Mutating a minibinder against a Calditrichota phosphoesterase

The target was a phosphoesterase from Calditrichota, possibly a single domain of it: MKVGLISDTHGYLAPEVFSIFEGVELILHAGDIGNEQVIAELSAIAPVKAVYGNSDRFPLVSRYKRMNFFRLQKFYVCLTHIVSSPKTFAFQLFKMDKNVDVVIFGHTHRAEQARFKDILFVNPGSASQPRYGKAKSVAIMVVSNENIKVDFKYF

The starting minibinder was: QFISLLRRMYRNNRPLFRQFLRERLEAREEFYRRYRGRSGFGYEFEERFNDFMHEFMREFFRRHFQ

Every structure and binding effect described here was computed, and none was measured.

1. The first candidate carried I3V, in the binder's first helix, where Ile3 rested against target Ala40 and Ser43. Modelled in complex with the target, it was seemingly a stronger binder than the starting design, and it became the current lead. Val3 reached the same residues, so the contacts did not explain the gain, although a shorter branched side chain may have fitted these small neighbours more comfortably.

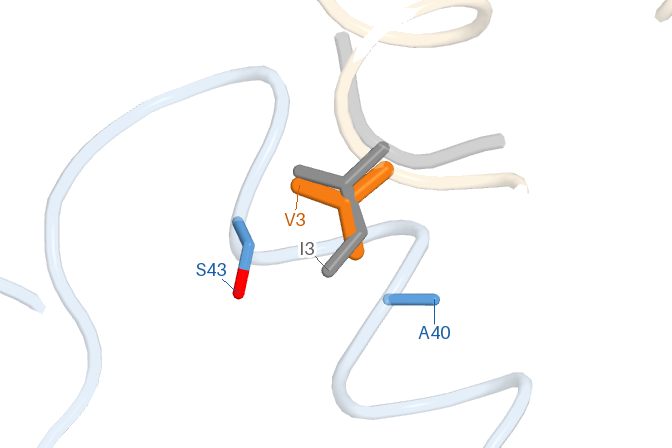
I3V beside target Ala40 and Ser43, with the old side chain in gray, the new one in orange and target residues in blue. Here and below, any dashes link polar atoms that lie close in one sampled model; the text counts only contacts that most of the models share.

2. Consider F17Y, which added a hydroxyl to a second-helix ring that lay against target Phe18. It was predicted to worsen binding greatly and was discarded. The variant could not be placed reliably on the target, perhaps because a polar group was poorly tolerated in this hydrophobic contact.

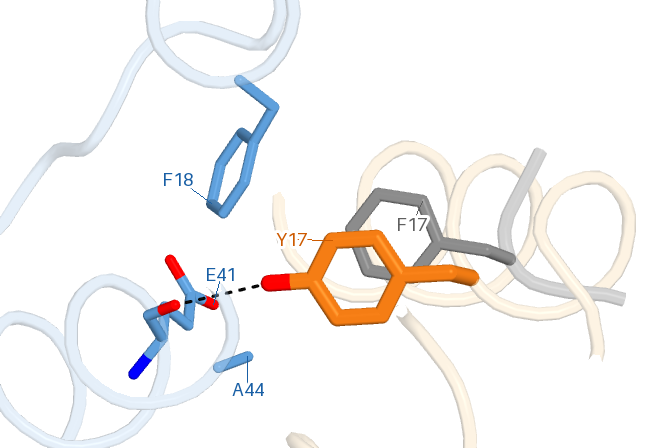
F17Y with target Phe18, Glu41 and Ala44.

3. Y43R/E47D altered the third helix, where Tyr43 leaned on target Arg57 and Glu47 had no lasting partner on the target. In simulations of the complex, this candidate was predicted to bind more favorably than the current lead, and so replaced it. Asp47 formed a salt bridge with Arg57, while Arg43 stayed against that residue despite their shared positive charge. The bridge plausibly helped, but neither mutation was tested alone.

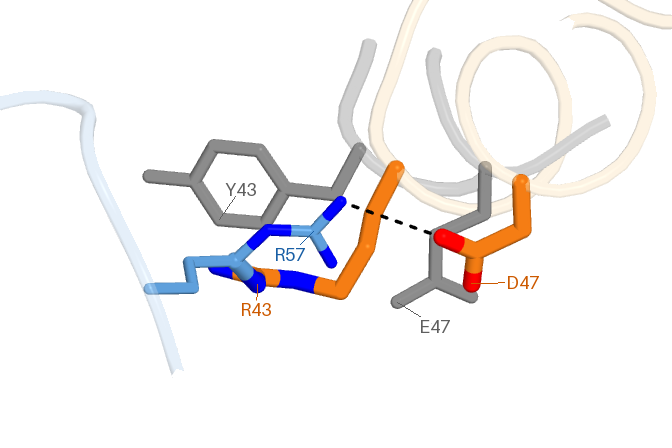
Y43R/E47D around target Arg57.

4. Y10R/D47K put positive charges in the first and third helices. Tyr10 had hydrogen-bonded to the backbone of target Phe18 and nestled against Phe18, Ala44 and Ile45, while Asp47 had paired with target Arg57. With these mutations, the binder was expected to be a far looser partner, and the current lead stood. No dependable binding arrangement emerged. Charge on a hydrophobic patch, repulsion from Arg57, or both could have been responsible.

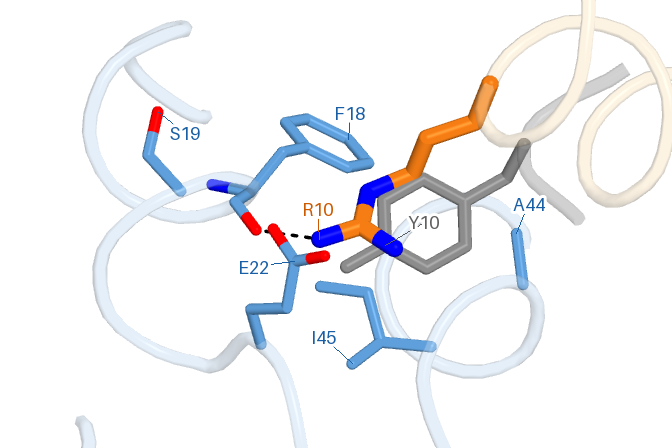
The Y10R mutation with target Phe18, Ser19, Glu22, Ala44 and Ile45.

5. M57E replaced the binder's Met57, a third-helix residue touching target Gln37. The modelled variant appeared to be a much weaker binder and was dropped. Glu57 kept that contact and added a hydrogen bond to Gln37, and binder Phe2 now met target Gln37 and Ala40. These added contacts did not account for the loss. Possibly it was costly to strip water from a carboxylate, or to bring it toward target Glu41.

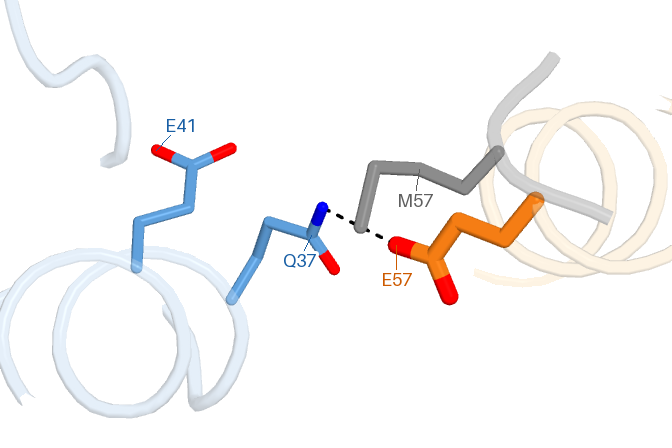
M57E with target Gln37 and Glu41.

6. Take R28H, in the second helix, where Arg28 lay against target Tyr12. It sharply worsened predicted binding, so arginine stayed. The model of the complex was too uncertain to assign new contacts. Histidine, being shorter and mostly uncharged, may have been unable to reach and cover the tyrosine as arginine had.

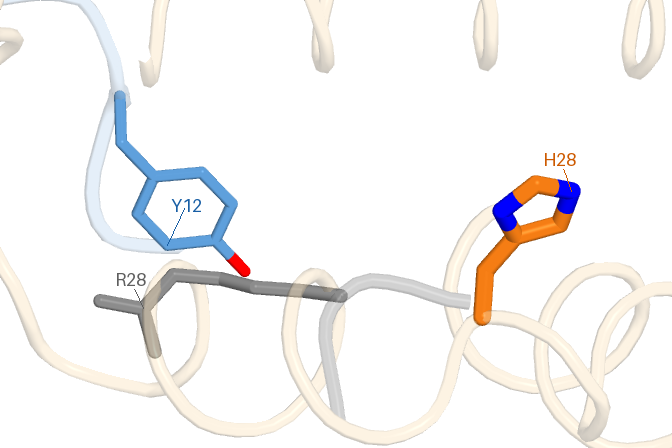
R28H near target Tyr12, with the variant overlaid on the earlier design's pose.

7. R43D reversed the charge of the third-helix arginine that sat against target Arg57. In simulations, the candidate was predicted to bind about as favorably as the current lead, which was retained. Asp43 remained against Arg57 and formed a salt bridge with it. Since turning repulsion into attraction made so little difference, the charge at this position probably mattered little, perhaps because water screened it.

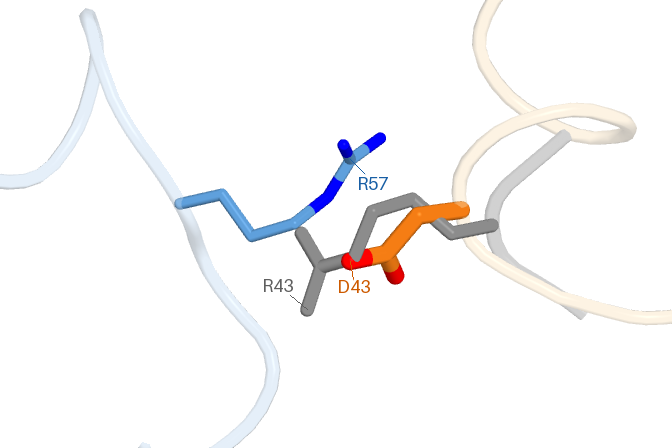
R43D next to target Arg57.

8. L6M changed a first-helix leucine seated on target Ala40 and Glu41. With methionine engineered in, the binder was predicted to be a looser partner, and Leu6 was kept. Met6 touched target Glu41 and Ala44 but left Ala40, and a distant salt bridge between binder Glu46 and target Arg57 disappeared. The flexible, unbranched side chain may have filled this site less well.

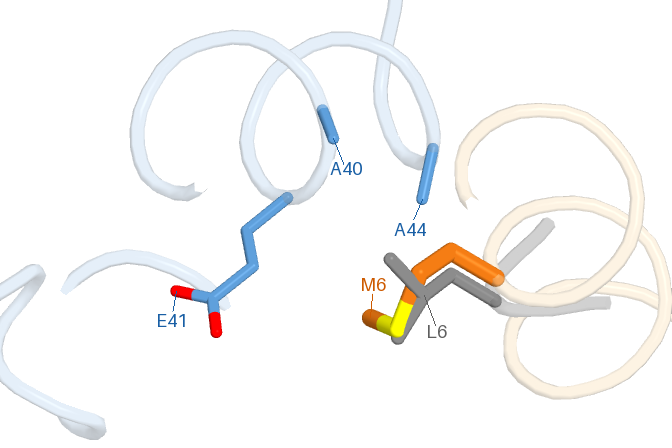
L6M with target Ala40, Glu41 and Ala44.

9. R7V/F49M involved Arg7, in the first helix, which hydrogen-bonded to the backbone of target Ser43 and rested on Ala44, and Phe49, in the third, which grazed target Gly11 and Tyr12. The modelled variant seemed about as good a binder as the current lead and was not adopted. Val7 only brushed Ser43 and Ala44, and Met49 made no persistent contact. Binder Leu21 also lost target Pro15, and binder Arg24 lost target Tyr12. These contacts were apparently dispensable, unless the two mutations offset each other.

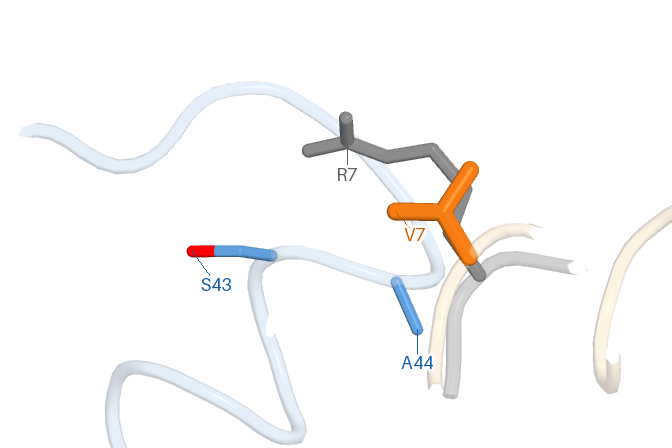
The R7V mutation beside target Ser43 and Ala44.

10. Consider Y10F, which removed the hydroxyl that linked binder Tyr10 to the backbone of target Phe18. It left predicted binding essentially unchanged, and the current lead kept its tyrosine. Phe10 still covered target Phe18, Ala44 and Ile45, suggesting that the ring's hydrophobic packing mattered more than the hydrogen bond.

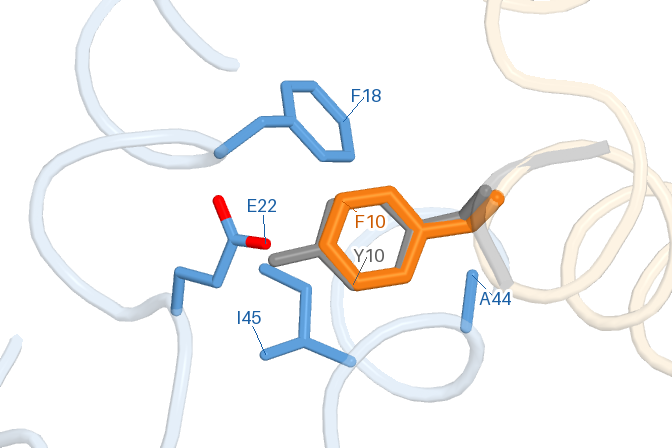
Y10F with target Phe18, Glu22, Ala44 and Ile45.

11. Y10R, this time alone, exchanged that same ring on target Phe18, Ala44 and Ile45 for a flexible, charged side chain. In simulations, it was predicted to bind far less favorably than the current lead and was set aside. No well-defined complex was obtained. Y10R therefore harmed predicted binding even without D47K, probably because arginine could not stand in for an aromatic ring on this nonpolar surface. The separate effect of D47K remained unknown.

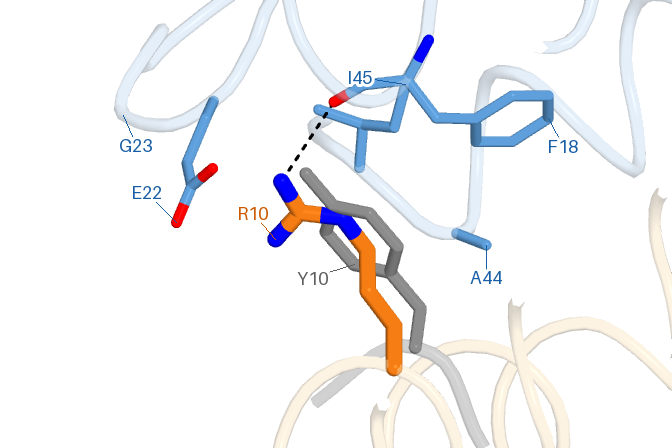
Y10R with target Phe18, Glu22, Gly23, Ala44 and Ile45.

12. F20V shrank a second-helix residue that only skimmed target Glu41. Once it was introduced, the target was expected to find the binder a much looser partner, so Phe20 remained. The variant had no reliable position on the target. So slight a contact hardly explained the loss, and the ring may instead have supported the binder's own helices or neighbouring interface residues.

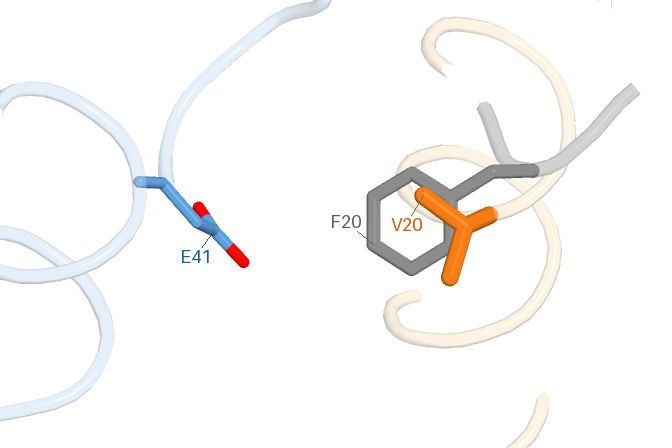
F20V near target Glu41.

13. F49Y added a hydroxyl to the third-helix ring that lightly touched target Gly11 and Tyr12. Modelled with the target, this candidate was seemingly a stronger binder, and it became the current lead. Tyr49 kept those glancing contacts and also brushed target Asn35, while binder Arg24 lost its contact with target Tyr12. The hydroxyl may have suited the polar surroundings of these loops, though such faint contacts left the reason uncertain.

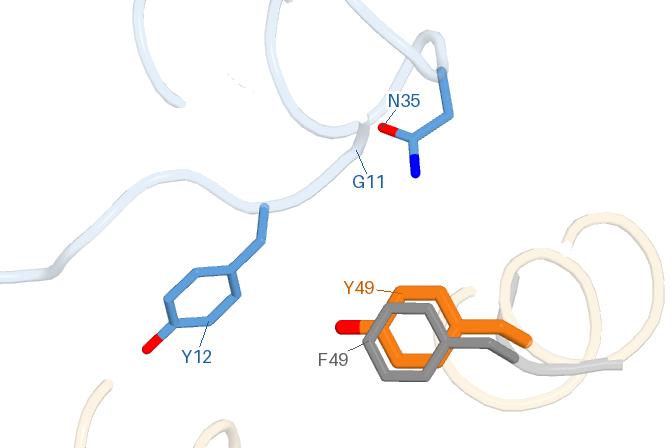
F49Y with target Gly11, Tyr12 and Asn35.

14. Take Y10R again, now in the lead containing Tyr49, where Tyr10 still lay over target Phe18, Ala44 and Ile45. It greatly worsened computed binding and was rejected. Once more the binder could not be placed with confidence, which reinforced the inference that this patch needed a large hydrophobic side chain.

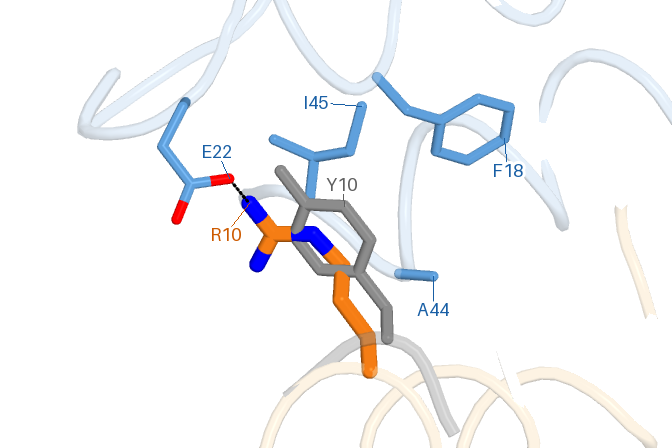
Y10R with target Phe18, Glu22, Ala44 and Ile45.

15. S4E/L6F changed the first helix at Ser4, which had no stable target contact, and at Leu6, which sat on target Ala40 and Glu41. In simulations, the candidate was predicted to bind less favorably than the current lead and was not carried forward. Glu4 likewise found no steady partner, and Phe6 touched the same residues as leucine. The added bulk was a plausible cause, but this candidate could not separate it from the added charge.

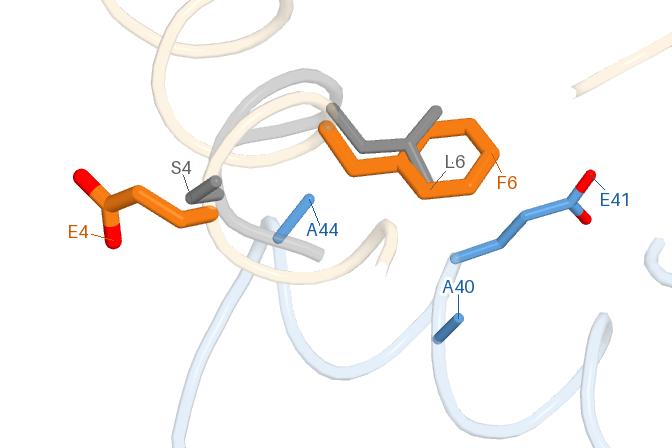
S4E/L6F with target Ala40, Glu41 and Ala44.

16. L6F alone enlarged the leucine on target Ala40 and Glu41 while leaving binder Ser4 intact. Built this way, the binder was predicted to be a looser partner, and the current lead held. Phe6 retained those contacts, but binder Val3 lost touch with target Ser43. Phenylalanine was thus sufficient for a loss, perhaps because its ring nudged the first helix away from the target.

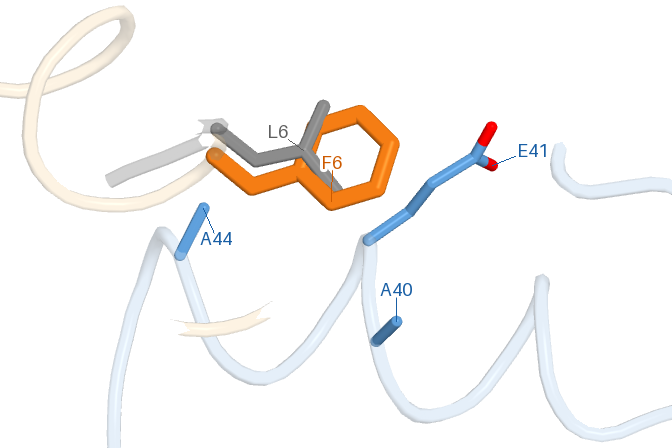
L6F beside target Ala40, Glu41 and Ala44.

17. V3Q/L6V altered neighbouring turns of the first helix, where Val3 met target Ala40 and Ser43, and Leu6 met target Ala40 and Glu41. The modelled variant appeared to be a weaker binder and was dropped. Gln3 kept the valine's partners, Val6 touched target Glu41 and Ala44, and binder Arg11 gained a hydrogen bond to the Ala44 backbone. Like methionine, valine at position 6 lost Ala40, which may have hurt, although the polar Gln3 could also have contributed.

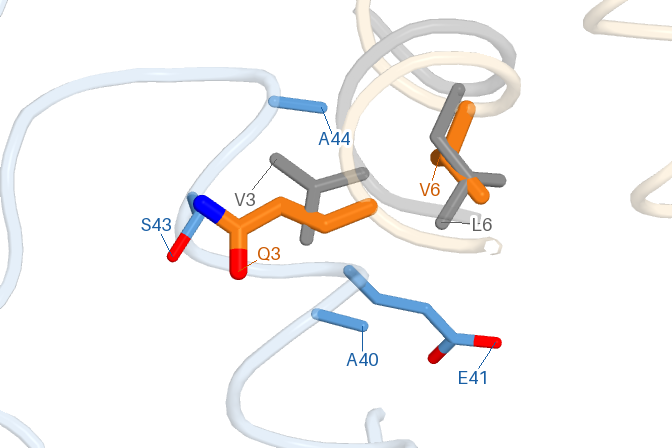
V3Q/L6V with target Ala40, Glu41, Ser43 and Ala44.

18. Consider R7N/L21F, which shortened the first-helix arginine contacting target Ser43 and Ala44 and enlarged the second-helix leucine lying on target Pro15 and Phe18. It was predicted to worsen binding greatly, and the current lead was kept. No trustworthy bound structure resulted. Because Arg7 had been replaced earlier without evident cost, crowding by Phe21 seemed the likelier cause, but neither mutation was isolated.

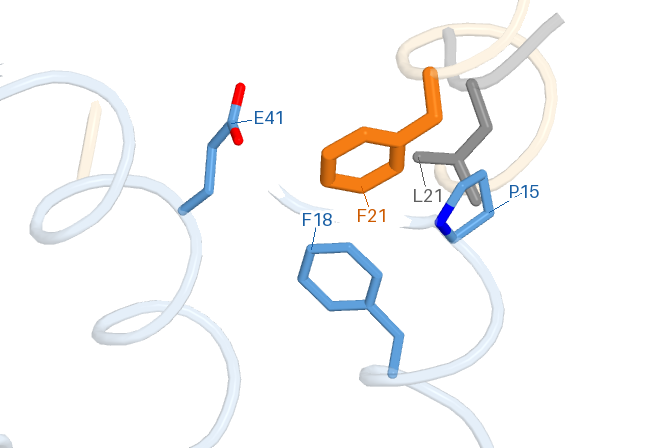
The L21F mutation with target Pro15, Phe18 and Glu41.

The best design overall was candidate 13, which carried I3V/Y43R/E47D/F49Y and was predicted to bind far better than the starting minibinder, with a confidently modelled interface. Its sequence was: QFVSLLRRMYRNNRPLFRQFLRERLEAREEFYRRYRGRSGFGREFEDRYNDFMHEFMREFFRRHFQ

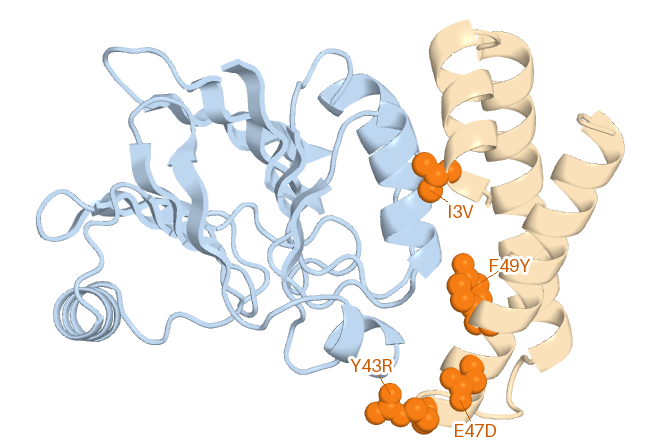
The whole final complex, with the target in pale blue, the binder in pale orange and side chains that differ from the start as orange spheres.

Taken together, the predictions favored a binder that covered the target's hydrophobic patch of Pro15, Phe18, Ala44 and Ile45, using tyrosine or phenylalanine at position 10, phenylalanine at 17 and probably leucine at 21. Along target Ala40, Glu41 and Ser43, they favored valine over isoleucine at binder position 3, and leucine over methionine or phenylalanine at 6. They also favored keeping binder Phe20, Arg28 against target Tyr12, and Met57 against target Gln37.

Among the more polar contacts, the favored design placed Tyr49 near target Asn35 and Asp47 against target Arg57, while position 43 accepted either charge and position 7 appeared to tolerate valine. Binder Arg14 and Arg24 formed salt bridges with target Glu22 and Glu41, respectively, and binder Asn50 hydrogen-bonded to target Asn35, but none of these was mutated. The changes most strongly disfavored on their own were arginine at binder position 10, tyrosine at 17, valine at 20, histidine at 28 and glutamate at 57. For predicted binding to this target, preserving well-fitted hydrophobic packing appeared to matter more than adding hydrogen bonds.